# Varying a nanobody against ribosomal protein bS20

The target was the small ribosomal subunit protein bS20 from Cycloclasticus. All structures and binding effects described here were computed, not measured.

Target sequence: MANSAQALKRAKQSEQNRQLNMAARTRLRTKIKRVVYSAEEGNAEVTEAAYHEAVPYIDGAVTKGIIHKNKAARLKSRLNARIVKLKQA

Starting nanobody: QVQLVESGGGLVQPGGSLRLSCAASGFSIEFYDMGWFRQDPGKEREFVAALDWITDSAAYADSVKGRFTISRDNAKNTLYLQMNNPKPEDTAVYYCARERDDSDDYDDDDYGYWGQGTQVTVSS

Numbering runs sequentially along each chain, without an antibody scheme, and every replacement is in the nanobody.

The starting design sat against a basic, largely helical surface. In CDR1, F31 lay among target I32, V36, L75, L79 and R82, while in CDR2, W53 rested on target R29, I32 and K33. Salt bridges surrounded these aromatics: binder E30 to target R78, D33 and D52 to R25, D56 to K71, and E99 to R29 and K33.

## Variant 1

The replacements were S to R at position 28, F to P at 31, D to E at 56 and Y to R at 111. The modelled interaction got much weaker, and no reliable pose emerged. Proline removed the ring from the target's hydrophobic patch, and arginine replaced a hydrogen-bond partner of target R82 with a like charge. Either could have hurt.

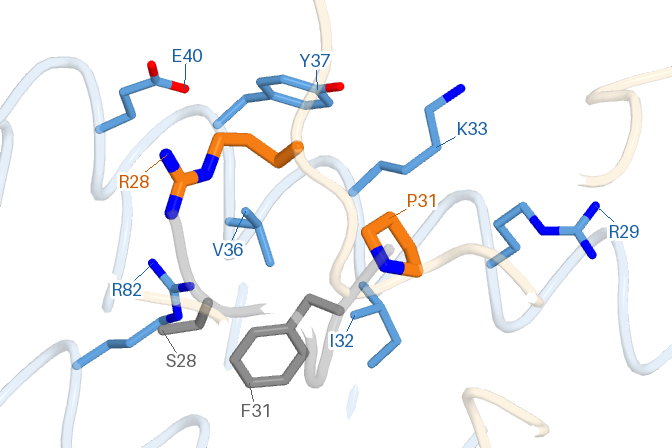
F to P at 31 and S to R at 28 near target I32, V36 and R82, with old side chains gray, new ones orange and target residues blue. Each close-up shows one of several predicted models, with close polar atoms joined by dashes; only those that persist from model to model count as bonds in the text.

## Variant 2

Y to R at position 32 with D to S at 56 underperformed in silico. Its placement was uncertain, but Y32 had hydrogen-bonded to target E40 and D56 had paired with target K71. Making the binder less acidic may suit this basic surface poorly.

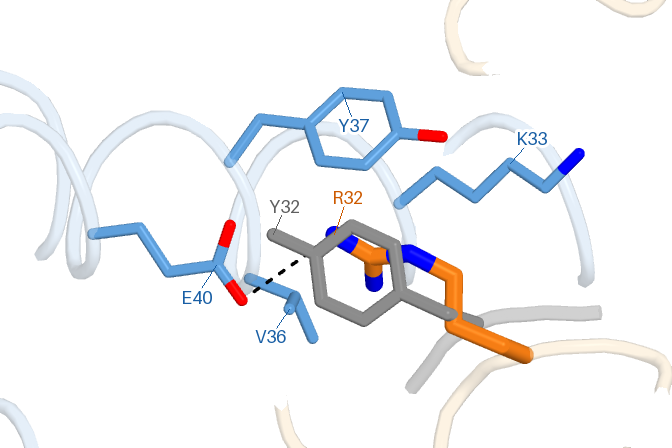
Y to R at 32, with target K33, Y37 and E40.

## Variant 3

F to Y at position 31 and Y to N at 111 were expected to reduce affinity, and left the pose unresolved. Y111 had no lasting contact, so I suspect the cost of burying a hydroxyl among target I32, V36 and L75.

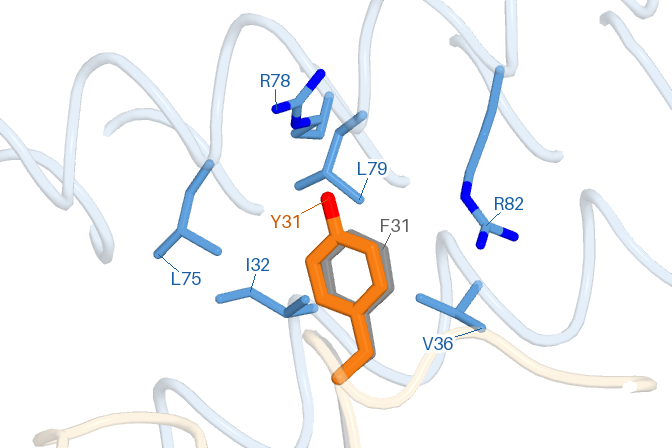
F to Y at 31, overlaid on the earlier pose, with target I32, V36 and L75.

## Variant 4

With I to L at position 54 and Y to T at 111, the modelled interaction got much stronger, making this the parent sequence. I54 had lain on target R25 and R29, with a backbone hydrogen bond to K71. In a shifted pose, L54 met target L28, R29 and I67. Binder D52 left target R25 and joined D33 in pairing with R29. Since T111 made no steady contact, leucine's reach toward hydrophobic partners is the likelier explanation.

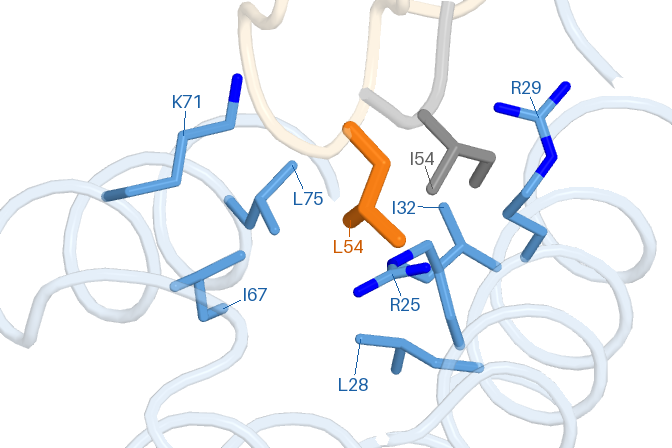
I to L at 54, with target L28, R29 and I67.

## Variant 5

D to N at position 33, paired with D to S at 107, underperformed the parent sequence in silico. D33 had formed salt bridges with target K12 and R29, whereas neutral N33 only grazed R29. Position 107 stayed clear. As the pose moved, binder D105 replaced E99 on target R29, and binder Y32 lost its bond to E40.

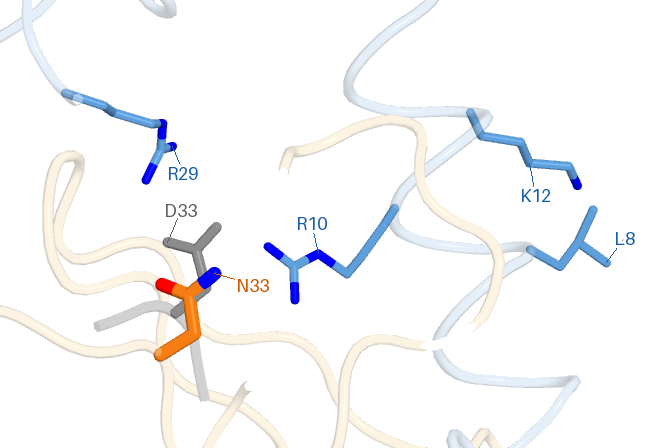
D to N at 33, with target K12 and R29.

## Variant 6

This variant combined E to G at position 30, F to I at 31, G to R at 35 and D to E at 52. Predicted affinity fell sharply, with no dependable pose. Removing the acid that paired with target R78 and shrinking the side chain at 31 are both plausible causes.

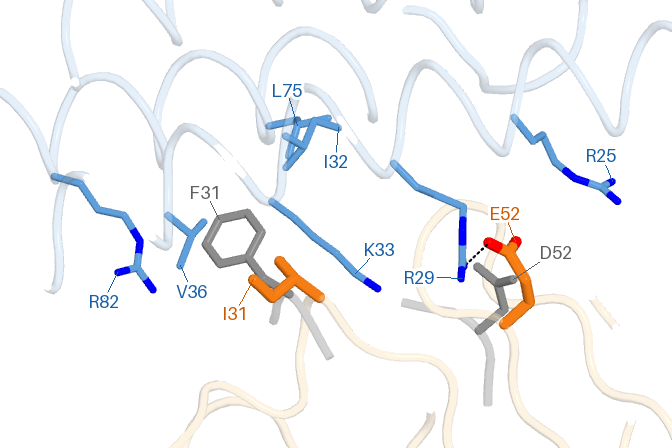
F to I at 31 and D to E at 52, with target R29, I32 and V36.

## Variant 7

S to T at position 28, F to D at 31, L to I at 54 and S to D at 103 underperformed badly in silico. The binder could not be placed with confidence. Aspartate would bring charge into the target's hydrophobic patch, and isoleucine undid the earlier replacement at 54.

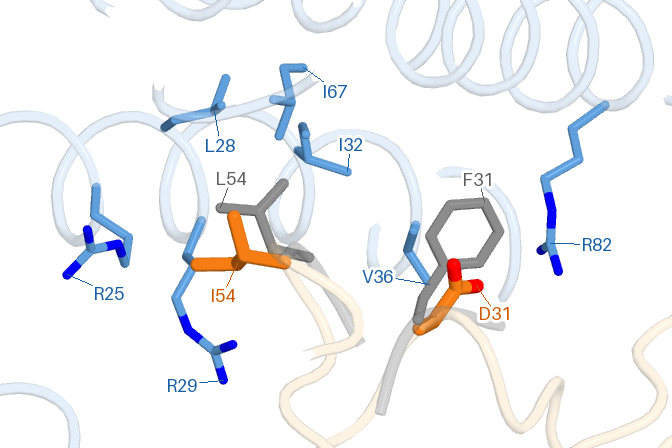
F to D at 31 and L to I at 54, overlaid on the earlier pose, with target L28, I32, V36 and I67.

## Variant 8

F to M at position 31 and Y to E at 32 made the modelled interaction far weaker and the pose uncertain. Flexible methionine may fill the patch less well than a ring. Glutamate would face target E40, repelling the residue that tyrosine had bonded to.

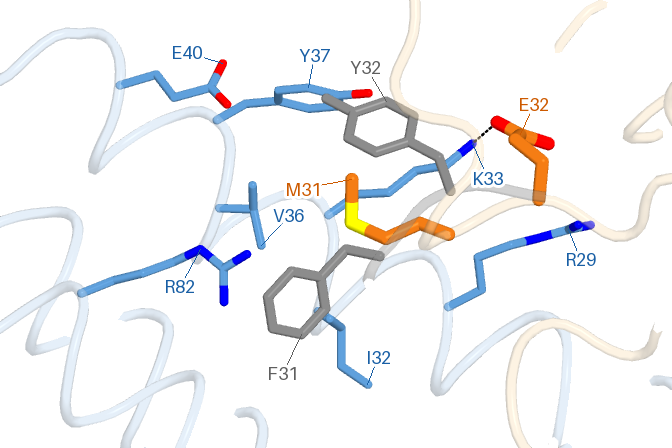
F to M at 31 and Y to E at 32, with target V36, Y37 and E40.

## Variant 9

L to K at position 54 with E to R at 99 was expected to reduce affinity greatly. No clear pose formed. Both add positive charge near target R29, where L54 had packed and E99 had made a salt bridge, so repulsion is a reasonable guess.

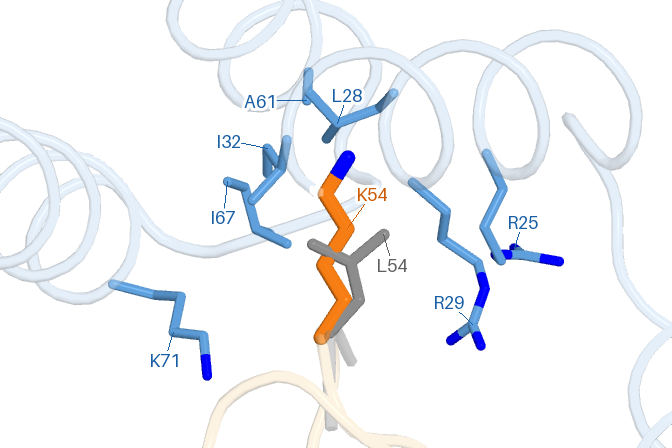
L to K at 54, overlaid on the earlier pose, with target L28, R29 and I67.

## Variant 10

Replacing D with Y at position 33 and S with Y at 57 greatly weakened the modelled interaction. Y33 lay against target K12 and R29 without the former salt bridges, and the previously free position 57 reached target E15 and R18. The shifted pose also put binder D52 beside target E15, a clash of charges that may have offset the added packing.

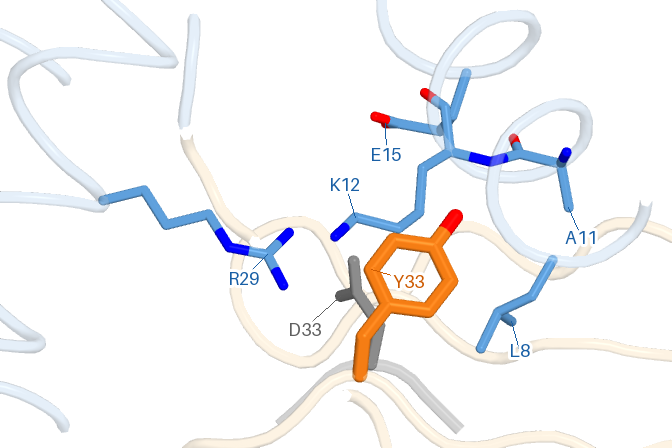
D to Y at 33, with target K12, E15 and R29.

## Variant 11

D to L at position 102 and Y to P at 113 underperformed in silico. L102 kept the packing and backbone hydrogen bond with target Y37 and added K33, while position 113 lost a faint touch on target S4. The pose shifted, but these contacts do not explain the decline.

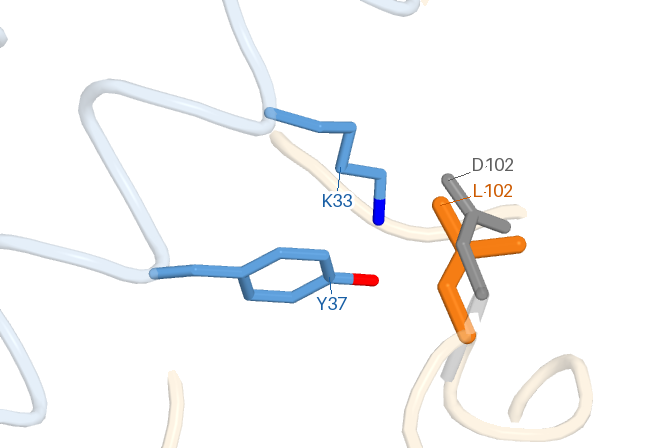
D to L at 102, with target K33 and Y37.

## Variant 12

After R to L at position 100 and D to W at 101, predicted affinity was much lower. Position 100 let go of target A5, and position 101 traded a light touch on target Y37 for packing on K33. Binder F31 and W53 lost contacts with K33, and Y32 its bond to E40, suggesting that the bulky indole crowded its neighbours.

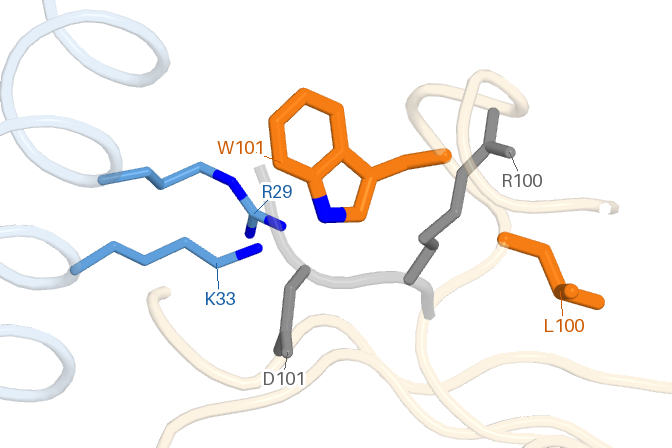
R to L at 100 and D to W at 101, with the old binder overlaid on the new pose, beside target R29 and K33.

## Variant 13

S to A at position 28, Y to F at 32, D to S at 107 and D to N at 110 outperformed in silico and became the parent sequence. F32 gave up the bond to target E40 but stayed on Y37 and added K33. Previously unengaged, position 110 now hydrogen-bonded to target N3 and Q6. Position 28 still only brushed target R82, and 107 remained free. The gain cannot be assigned to one replacement.

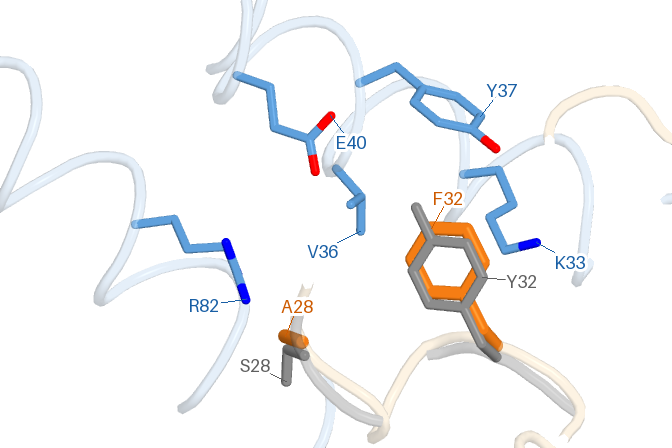
Y to F at 32 and S to A at 28, with target K33, Y37, E40 and R82.

## Variant 14

D to N at position 33 and T to Y at 111 were expected to enhance affinity, and both were carried forward. N33 again gave up the salt bridges to target K12 and R29, and Y111 lost threonine's slight contact with target N3. However, the shifted pose brought binder F32 onto target V36 and D101 onto Y37, though E99 left R29. That packing may explain the contrast with variant 5, where N33 had different neighbours.

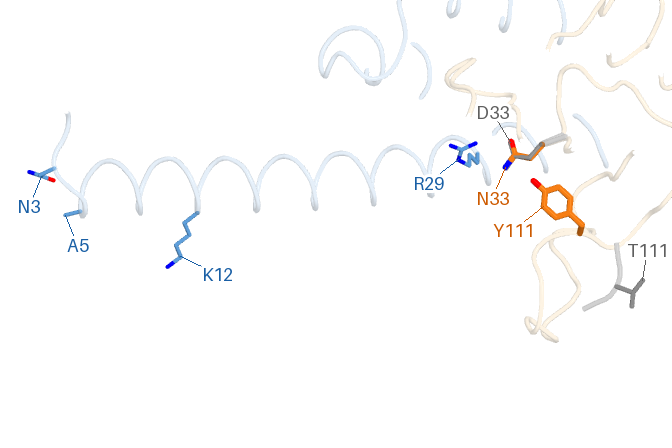
D to N at 33 and T to Y at 111, with target N3, K12 and R29.

## Variant 15

E to K at position 30 with W to F at 53 made the modelled interaction much weaker, without a trustworthy pose. Lysine reversed the charge facing target R78, and phenylalanine offered less surface to target R29, I32 and K33.

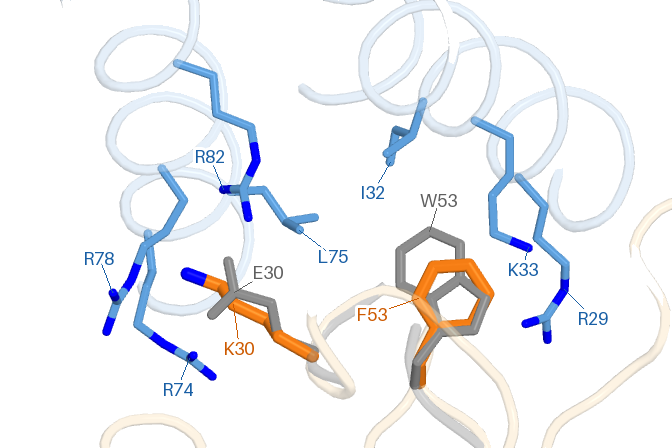
E to K at 30 and W to F at 53, overlaid on the earlier pose, with target R29, I32 and R78.

## Variant 16

D to E at position 52 and T to G at 55 strongly underperformed in silico. Despite keeping its charge, E52 lost the salt bridge to target R29, hinting that length matters. Glycine shed light contacts with target R25, R29 and I66 and may have loosened the loop.

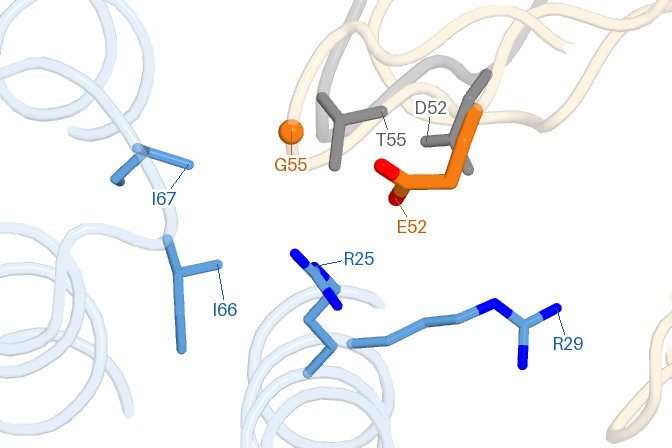
D to E at 52 and T to G at 55, with target R25, R29 and I66.

## Variant 17

F to Y at position 31, N to S at 33, L to Q at 54 and D to S at 56 were expected to cut affinity sharply. The pose was indeterminate. Both hydrophobic anchors, 31 and 54, became more polar, and the acid facing target K71 disappeared.

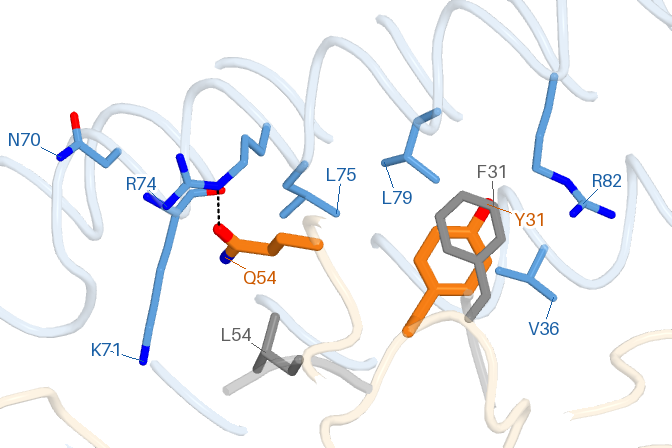
F to Y at 31 and L to Q at 54, with target V36, K71 and L75.

## Variant 18

With L to T at position 54 and D to L at 102, the modelled interaction weakened greatly and no pose was secure. D102 had no steady contact in this parent sequence, so the likelier cause is short, polar threonine failing to reach target L28 and I67.

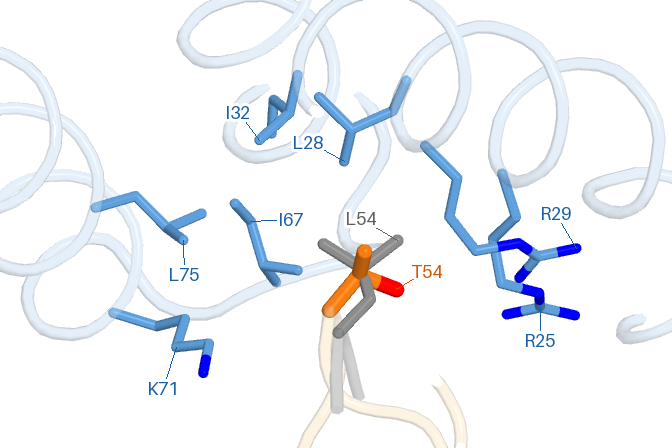
L to T at 54, with target L28, R29 and I67.

## Variant 19

F to M at position 32, D to S at 52, T to V at 55 and D to E at 102 fared far worse in silico. M32 lost target V36, S52 lost the R29 salt bridge, V55 packed only on R25, and 102 stayed free. Binder E99 regained target R29, apparently too little to compensate as W53 left K33 and D101 left Y37.

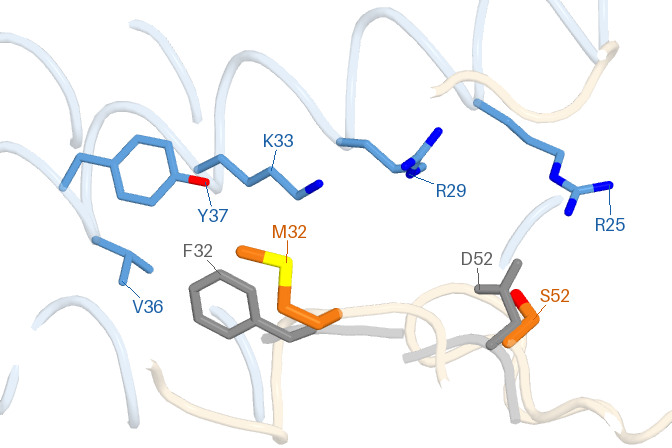
F to M at 32 and D to S at 52, with target R29, V36 and Y37.

## What this target wants

Variant 14 was the best design, with a confidently modelled interface and much higher predicted affinity than the start. It carried A28, F32, N33, L54, S107 and N110, with Y111 restored.

Final sequence: QVQLVESGGGLVQPGGSLRLSCAASGFAIEFFNMGWFRQDPGKEREFVAALDWLTDSAAYADSVKGRFTISRDNAKNTLYLQMNNPKPEDTAVYYCARERDDSDDYSDDNYGYWGQGTQVTVSS

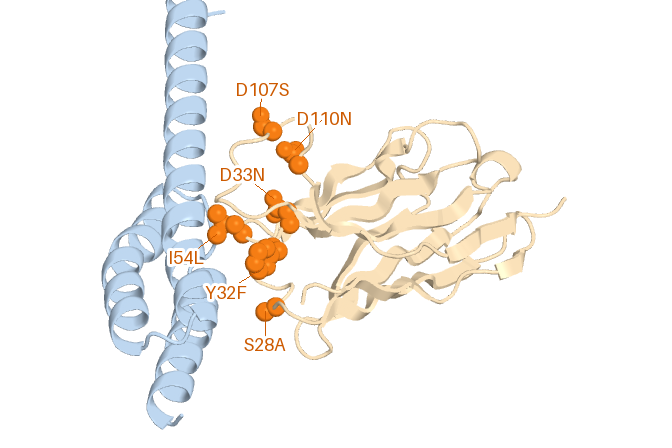
The final complex, with the target pale blue, the binder pale orange and side chains that differ from the start as orange spheres.

Replacements always came in groups, so single-position preferences are inferences. The predictions favor a hydrophobic centre: F31 on target I32, V36, L75 and L79; F32 on V36 and Y37; W53 on R29, I32 and K33; and L54 reaching L28 and I67.

Around it, they favor acids facing the target's basic residues: binder E30 for R78, a short D52 for R29, D56 for K71 and E99 for K33, with D101 hydrogen-bonded to Y37. The charge at binder position 33 was dispensable in one context.

They disfavor replacing F31, putting polar residues at 54, adding positive charge near the target's arginines and lysines, and crowding target K33 with bulk at 101.